The binder covers a patch of the Dictyostelia MyoB light chain centred on an aspartate-rich loop, with a histidine and a tyrosine among its acidic residues. Short strands and parts of the neighbouring helices complete the surface.

Target sequence: MSDEKSQLIEAFYNFDHDYDGFVSVEEFRGILRDGLPMPEPEIQEFLAAADPNNTGFIDYKAFAAMLYSVDES

The starting binder is an antibody Fv, with heavy chain (HC) and light chain (LC) variable domains: VH: QVQLQESGPGLVKPSETLSLTCTVSGGSISSSSYSWGWIRQPPGKGLEWIGSISSKGYTVYNPSLKSRVTISVDTSKNQFSLKMNSMTAADTAVYYCARLDRPPKPEPFKYRIGYFGYWGQGTLVTVSS VL: QSALTQPPSVSGAPGQRVAISCTGSSANIGADVDVHWYQQLPRTAPKLLIYGSSKRASGVPDRFSGSQSGTSASLVITGLQPEDEADYFCQSLDVNNRARVFGTGTKVTVL

Predicted complex (target, then binder):
Amino acid sequence: MSDEKSQLIEAFYNFDHDYDGFVSVEEFRGILRDGLPMPEPEIQEFLAAADPNNTGFIDYKAFAAMLYSVDES
Amino acid sequence: QVQLQESGPGLVKPSETLSLTCTVSGGSISSSSYSWGWIRQPPGKGLEWIGSISSKGYTVYNPSLKSRVTISVDTSKNQFSLKMNSMTAADTAVYYCARLDRPPKPEPFKYRIGYFGYWGQGTLVTVSS
Amino acid sequence: QSALTQPPSVSGAPGQRVAISCTGSSANIGADVDVHWYQQLPRTAPKLLIYGSSKRASGVPDRFSGSQSGTSASLVITGLQPEDEADYFCQSLDVNNRARVFGTGTKVTVL
């Protein structure tokens, strides 16, 4: 689980084209769909939580913090 | 070694549009390893980030300037450009272009951000009637 | 856009140690965002000095060091040299409005 979380964060980093800790919603969706993979209904739930104001961009460091805080050991 | 050179008019009338170009040599503007930024410095004052453009053409702007700034890239000329509308005396500054270098690999809970690794020499733009 | 706060000036004799503070908030340095430092020699463009909070850029002497803790960062110059007389700017990112922010700048004077 933590290795998969680290690999996911690295994927977001590789798509952070502005080098500021954000990725587009489109790239965020693609990474989750293809990288994990994650089914679309779950992706929609994460998008609602990660971009609640519909900015079109995801603070993936804040998203990563959320993933690490929801640890079911 | 990469070099950046600003070009454009040094004098702009109030309410007109500033247009500056940064020519990149010694490296490719389309490299996925870099983004490109504009920063300004009023005489005797500090630095203000204007905005940046990624290798994929995505722009991010300083919110205080966003309504009047456009940054674009011309890969065929290895150049990127700044347009700033509605210039006023408060916009008098030295304008720098710079290369934004890719940050170190990510860590959980830390914002690794890019840094301006190389700067042009700057060009003074005076807004005066 | 809020700036990061730096002292307007610091001074020291050759060989002395000086420190430059860079104070931010929970929206930038306090969110554990990288801090970069730039040196601007008189009448020249800024030059990268420290990146990633503590890493020296190529060619920067080891008498320059950077650190970050809480909502603040620090640049330390040991063994102060006359050529260190310059303006120094820190830089980070405001994560709430996705804006790169610079510090107010510090003039280092070598006595």
């Amino acid at each position: 689980m933590s290795d998969e979380k680290s690999q996911l964060i690295e994927a977001f980093y590789n798509f952070d084209h502005d080098y500021d800790g954000f990725v587009s919603v489109e790239e965020f969706r693609g990474i989750l769909r293809d990288g994990l993979p994650m089914p679309e209904p779950e992706i929609q739930e994460f998008l609602a939580a990660a971009d609640p104001n519909n900015t079109g961009f995801i603070d993936y460091k804040a998203f990563a913090a959320m993933l690490y805080s929801v640890d079911e050991s | 070694q990469v070099q950046l050179q600003e070009s454009g008019p040094g004098l702009v009338k109030p309410s007109e549009t500033l247009s500056l170009t940064c020519t990149v040599s010694g490296g490719s503007i389309s490299s996925s390893s870099y983004s490109w930024g504009w920063i300004r410095q009023p005489p005797g004052k500090g630095l203000e980030w204007i905005g940046s453009i990624s290798s994929k053409g995505y722009t991010v702007y300083n919110p205080s300037l966003k309504s009047r700034v456009t940054i674009s890239v011309d890969t065929s000329k290895n150049q990127f450009s700044l347009k700033m509308n509605s210039m006023t005396a408060a916009d008098t500054a030295v304008y720098y272009c710079a290369r934004l270098d890719r940050p170190p690999k990510p860590e959980p809970f830390k914002y690794r951000i890019g840094y301006f690794g190389y700067w042009g020499q700057g060009t003074l733009v005076t807004v005066s009637s | 856009q809020s700036a990061l706060t730096q002292p307007p000036s610091v001074s020291g004799a050759p060989g002395q140690r000086v420190a430059i503070s860079c104070t931010g908030s929970s929206a930038n340095i306090g969110a554990d965002v990288d801090v970069h430092w730039y040196q601007q020699l008189p009448r020249t463009a800024p030059k990268l000095l420290i990146y990633g909070s503590s890493k020296r850029a190529s060619g920067v002497p080891d008498r320059f060091s950077g650190s970050q803790s809480g909502t603040s960062a620090s640049l330390v110059i040991t063994g102060l040299q006359p050529e260190d007389e310059a303006d120094y700017f820190c830089q980070s990112l405001d994560v709430n409005n996705r804006a790169r922010v610079f510090g107010t700048g510090t003039k280092v004077t070598v006595l």

All structures and effects on binding come from a prediction model, and none has been measured. Numbering runs sequentially along each chain, without an antibody numbering scheme, and residues with no HC or LC label belong to the target. Each mutant is compared with the parent sequence, meaning the best design up to that point.

Begin with HC R102W + LC R98V. HC R102, in CDR-H3, hydrogen bonds to Y13 and lies against both Y13 and Y19. LC R98, in CDR-L3, forms salt bridges with D18 and D20 and rests on F22 and F57. It seems from the prediction that this mutant binds the target far less strongly than the parent sequence. The model cannot place it reliably, so there are no new contacts to read. Losing two positive charges against an acidic surface is a plausible cause, though the blame cannot be divided between them.

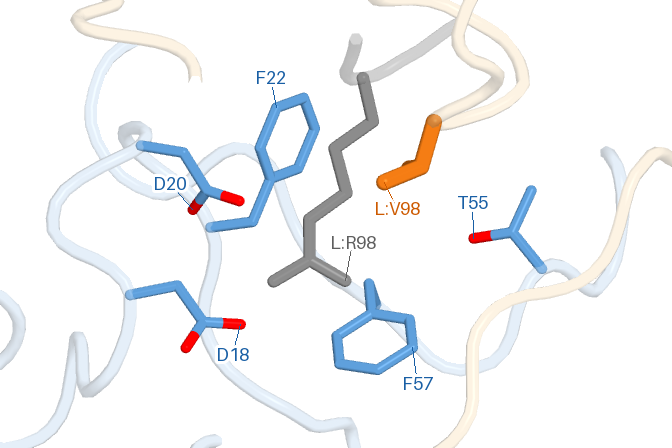
LC R98V is shown near D18, D20, F22 and F57, with the old side chain in gray, the new one in orange and target residues in blue. Only one of the repeated predictions is pictured each time, with dashes for its possible hydrogen bonds; only those that persist from model to model count as bonds in the text.

In HC S35Y + K110N, the CDR-H1 serine being replaced hydrogen bonds to the backbone of H17 and touches Y19, while the CDR-H3 lysine bonds to K61 through its own backbone. If you make these replacements, predicted binding goes down. The binding geometry becomes uncertain. Tyrosine may be too large for the serine's place beside the loop, but the asparagine could also contribute.

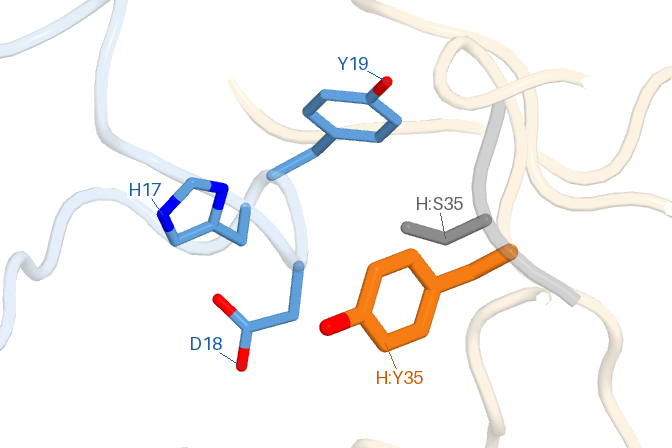
HC S35Y is shown with H17, D18 and Y19.

HC F109Y + LC R98Y adds a hydroxyl to a CDR-H3 ring that rests on A65, and replaces the arginine paired with D18 and D20. Here the pair lowers computed binding sharply. Again no dependable complex emerges. This mutant shares the loss of LC R98 with the first, which suggests, without isolating it, that the aspartates need a positive partner.

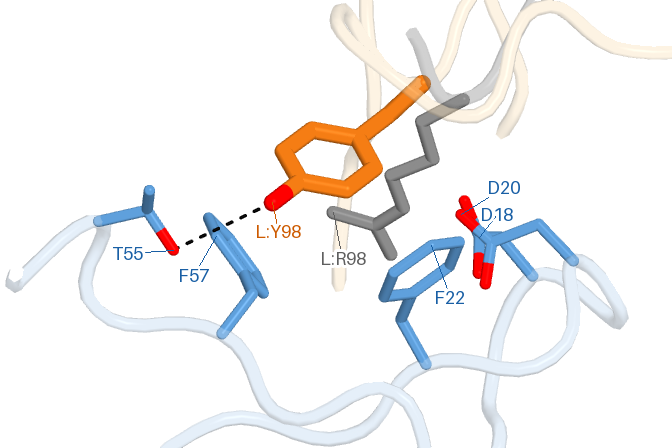
LC R98Y is shown with D18, D20, F22 and F57.

HC G114F acts alone on a CDR-H3 glycine whose backbone hydrogen bonds to the backbone of Y19. Should it be adopted, the target is expected to be held much more weakly. The model settles on no clear arrangement. Main chains must come close to form such a bond, and a phenyl ring probably leaves too little room or disturbs a loop shape that glycine permits.

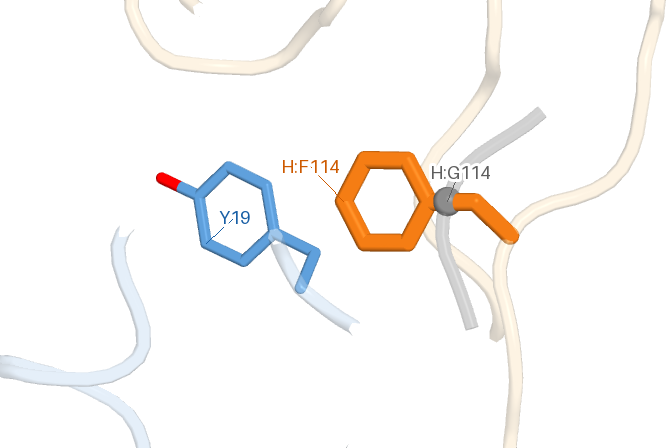
HC G114F is shown beside Y19.

HC Y58F + D101E involves a CDR-H2 tyrosine lying against H17 and a CDR-H3 aspartate that only grazes Y19. The model suggests that these replacements leave affinity about where it was. Phenylalanine keeps the H17 contact and glutamate stays peripheral, although HC S35 slips off Y19. The tyrosine hydroxyl appears dispensable, and the parent sequence stays.

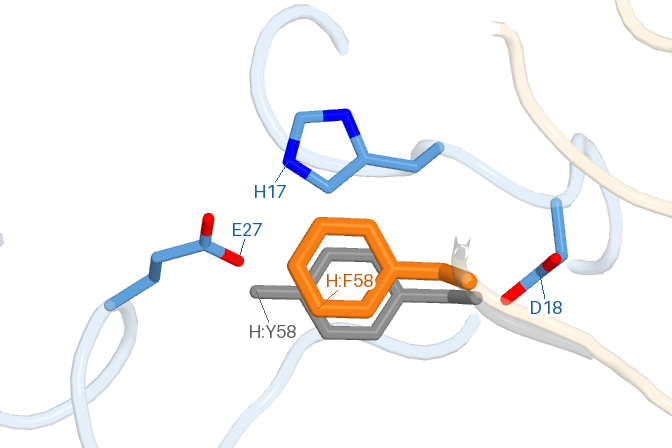
HC Y58F is shown with H17, D18 and E27.

Next comes HC Y111M + LC V95I. The CDR-H3 tyrosine hydrogen bonds to D59 and leans on D59 and K61, whereas the CDR-L3 valine just brushes F22. This mutant seems, in the model, to bind about as strongly as the parent sequence. Methionine gives up the hydrogen bond but spreads across G21, F22, D59 and K61, and isoleucine remains marginal. Elsewhere LC A31 gains a backbone bond to K61, while HC K105 loses its salt bridge with E10. Gains and losses may cancel, and neither replacement is kept.

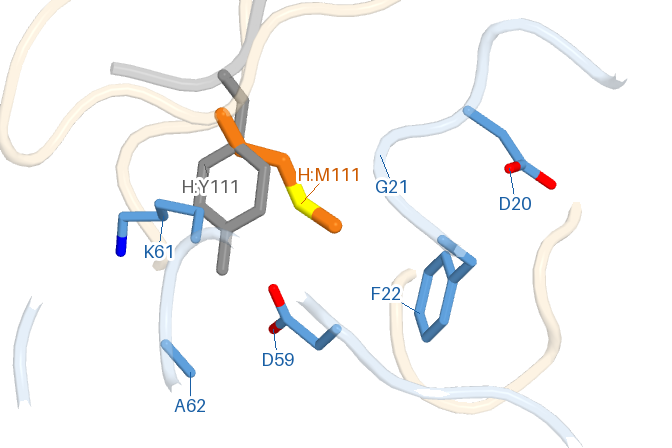
HC Y111M is shown with G21, F22, D59 and K61.

HC S54L changes a small CDR-H2 residue that sits against H17. If you make this replacement, modelled binding drops. With no trustworthy structure to inspect, the reason is tentative: a branched, hydrophobic side chain may crowd this polar edge of the loop.

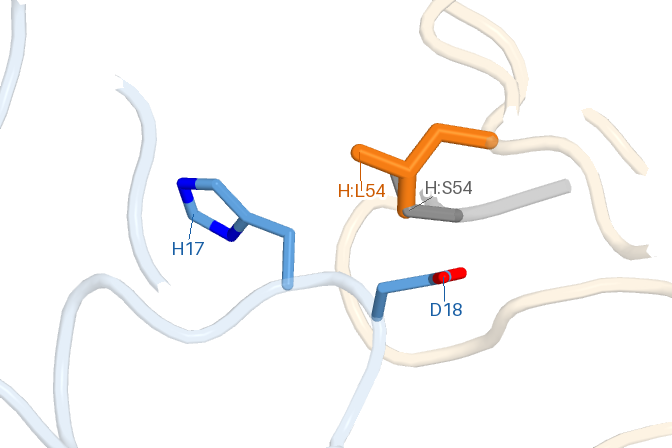
HC S54L is shown beside H17 and D18.

HC Y58R + K110Y revisits the tyrosine on H17 and the lysine whose backbone bonds to K61. Here the combination raises predicted binding. HC R58 forms salt bridges with D18 and E27 and lies against F57, while HC Y110 hardly reaches K61. Arginine suits acidic groups next to an aromatic ring, so it is the likelier contributor, but neither replacement is tested alone. Both enter the parent sequence.

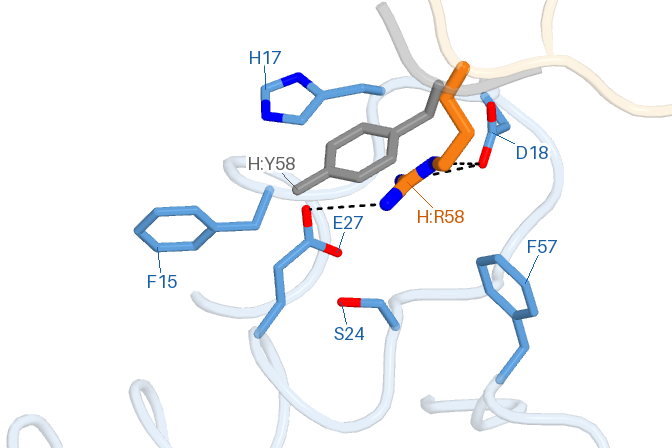
HC Y58R is shown with H17, D18, E27 and F57.

In this new parent sequence, HC F109 has only a glancing contact with K61. Should HC F109D be adopted, the model expects the target to be held more tightly. The aspartate forms a salt bridge with K5, and neighbouring HC P108 comes to rest on S6. An underused hydrophobic ring has apparently been traded for a useful charge, showing that even an acidic target can offer a basic partner. The replacement is carried forward.

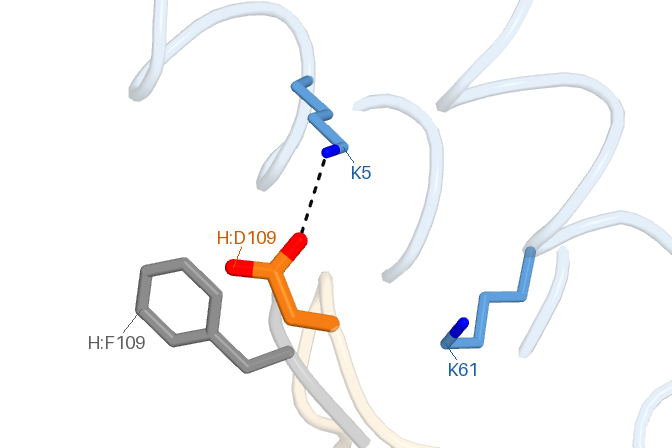
HC F109D is shown with K5 and K61.

HC S35P returns to the serine that bonds to the H17 backbone and touches Y19. The model suggests that it leaves affinity higher than before. Proline cannot donate that hydrogen bond, but it fits against D18 and Y19, and HC S33 gains a bond to Y19 as HC S54 reaches D18. Some nearby contacts disappear, including the backbone bond from HC Y34 to Y19. A compact, rigid residue may shape CDR-H1 to the loop better, and proline joins the parent sequence.

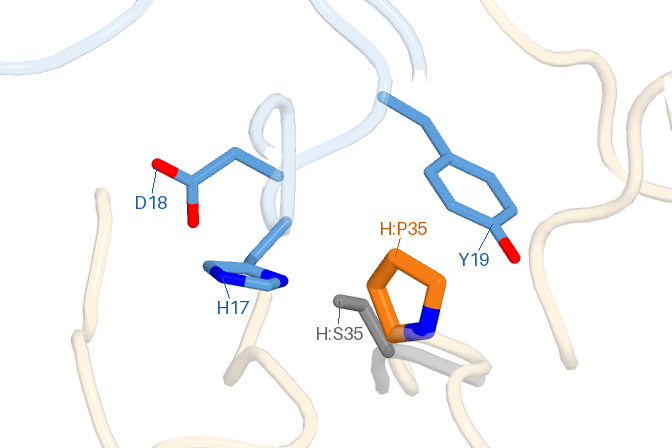
HC S35P is shown with H17, D18 and Y19.

LC R98Q + R100E alters two CDR-L3 arginines, the first paired with D18 and D20, the second hydrogen bonded to the backbone of D18 and Y19. It seems that this mutant has far weaker predicted binding than the parent sequence. Glutamine retains a hydrogen bond to D20 and contact with F22, but the salt bridges are gone, and glutamate finds no lasting partner. Turning a positive patch negative opposite the aspartates probably explains the loss.

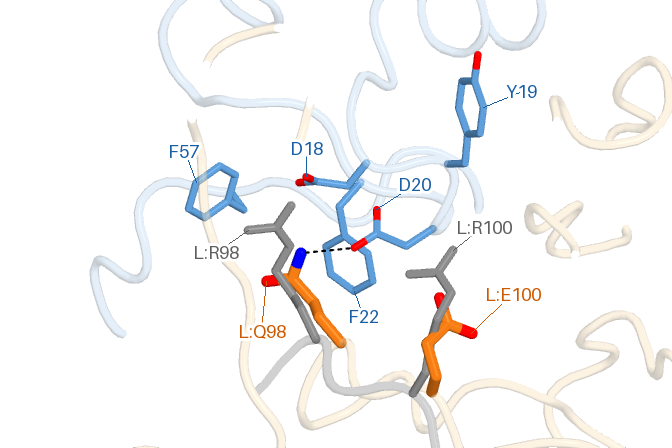
LC R98Q + R100E is shown with D18, Y19, D20, F22 and F57.

HC S33, in CDR-H1, now bonds to Y19 through both backbone and side chain. If you make HC S33M, computed binding stays roughly put. Only the backbone bond survives, which suggests that the hydroxyl adds little. The parent sequence keeps its serine.

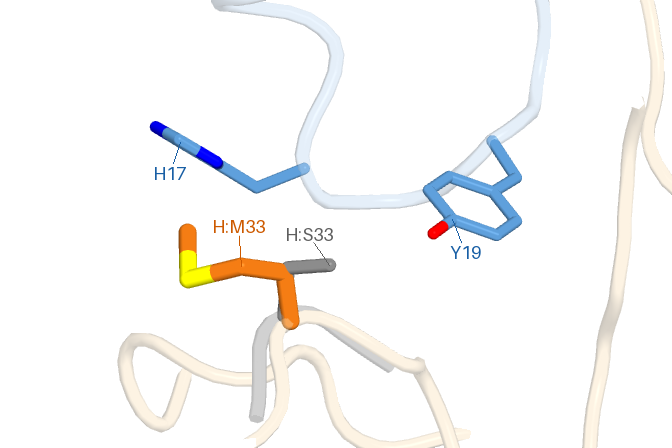
HC S33M is shown with H17 and Y19.

HC P35R + V60K replaces the proline on D18 and Y19 and a CDR-H2 valine that now scarcely meets D18. Here the pair reduces predicted binding. The new contacts look attractive: arginine bonds to Y19 and the H17 backbone, and lysine forms a salt bridge with D20. However, HC S54 loses H17 and D18, and HC S33 loses its side-chain bond to Y19. The long side chains may disrupt a close fit, so extra positive charge is no guarantee of improvement.

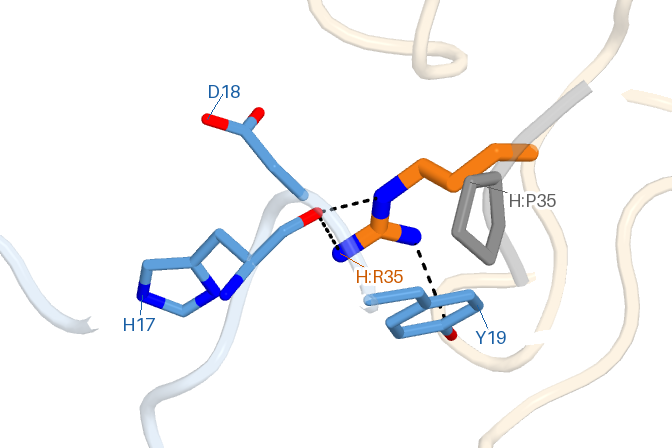
HC P35R is shown with H17, D18 and Y19.

HC L100I reshapes a CDR-H3 leucine that lightly skims D18 and Y19. Should it be adopted, the target is predicted to be held about equally tightly. Isoleucine settles against Y19 and HC Y111 bonds to D59, while HC R112 moves off K61. These small shifts bring no clear benefit, and leucine stays.

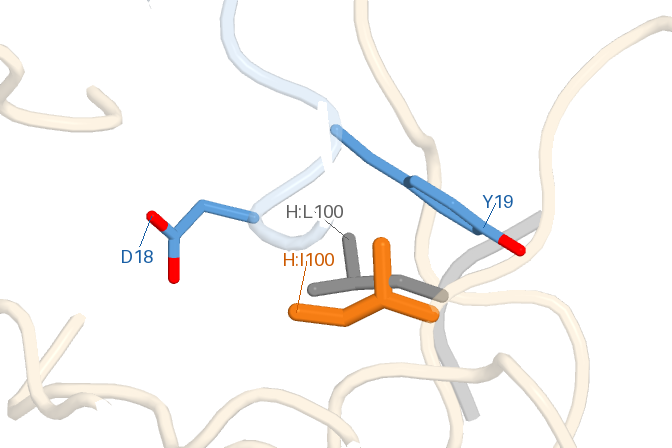
HC L100I is shown beside D18 and Y19.

HC R102F replaces the arginine that lies against Y13 and Y19 and bonds to the Y13 backbone. The model suggests that this leaves affinity lower than before. Phenylalanine still touches both tyrosines but cannot make the hydrogen bond, and HC P106 loses I9. Aromatic contact alone apparently does not make up for arginine's charge and hydrogen bonding.

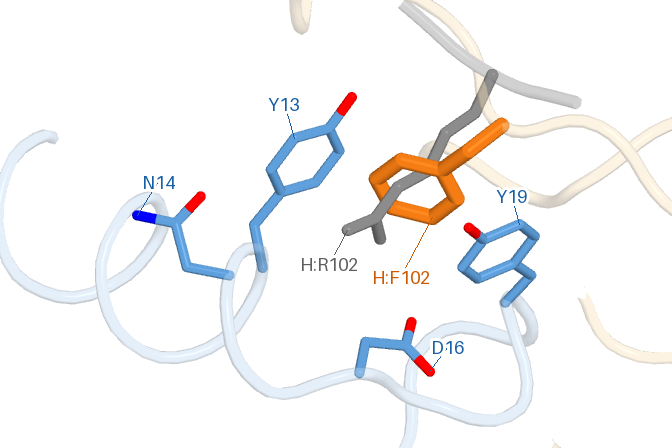
HC R102F is shown with Y13, N14, D16 and Y19.

HC R102Y + Y111N changes the same arginine along with the tyrosine that now rests on I9, Y13 and K61. This mutant seems to bind less strongly than the parent sequence in the prediction. HC Y102 touches Y13 and Y19 without restoring the bond to the Y13 backbone, and the smaller HC N111 makes only faint contact with G21, D59 and K61. Either loss could matter.

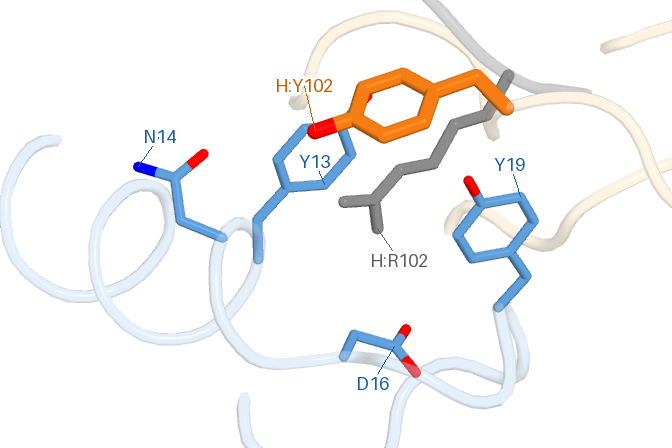
HC R102Y is shown with Y13, N14, D16 and Y19.

The best design overall carries HC S35P + Y58R + F109D + K110Y and an unchanged LC. It has a confidently modelled interface and is predicted to bind far better than the starting Fv.

Final sequence: VH: QVQLQESGPGLVKPSETLSLTCTVSGGSISSSSYPWGWIRQPPGKGLEWIGSISSKGRTVYNPSLKSRVTISVDTSKNQFSLKMNSMTAADTAVYYCARLDRPPKPEPDYYRIGYFGYWGQGTLVTVSS VL: QSALTQPPSVSGAPGQRVAISCTGSSANIGADVDVHWYQQLPRTAPKLLIYGSSKRASGVPDRFSGSQSGTSASLVITGLQPEDEADYFCQSLDVNNRARVFGTGTKVTVL

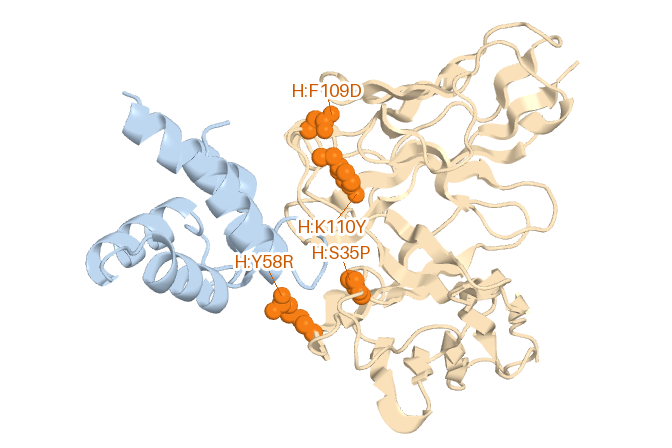
The final complex is shown with the target in pale blue, the binder in pale orange and the side chains that differ from the start as orange spheres.

The predictions favor a binder that surrounds the H17 to D20 loop with well-placed arginines: LC R98 for D18 and D20, LC R100 for the loop backbone, HC R58 for D18 and F57, and HC R102 for Y13 and Y19. Close to the loop they favor compact residues, namely proline at HC 35, serine at HC 54 and glycine at HC 114. Aspartate is preferred to phenylalanine at HC 109, although its salt bridge with K5 is not evident in the final model. HC 111 appears to suit a large side chain, while HC 33 and HC 100 tolerate the replacements tried. The changes to avoid, on this computed evidence, are stripping positive charge from CDR-L3, substituting an aromatic ring for HC R102, and adding bulk where the binder already fits closely against the loop.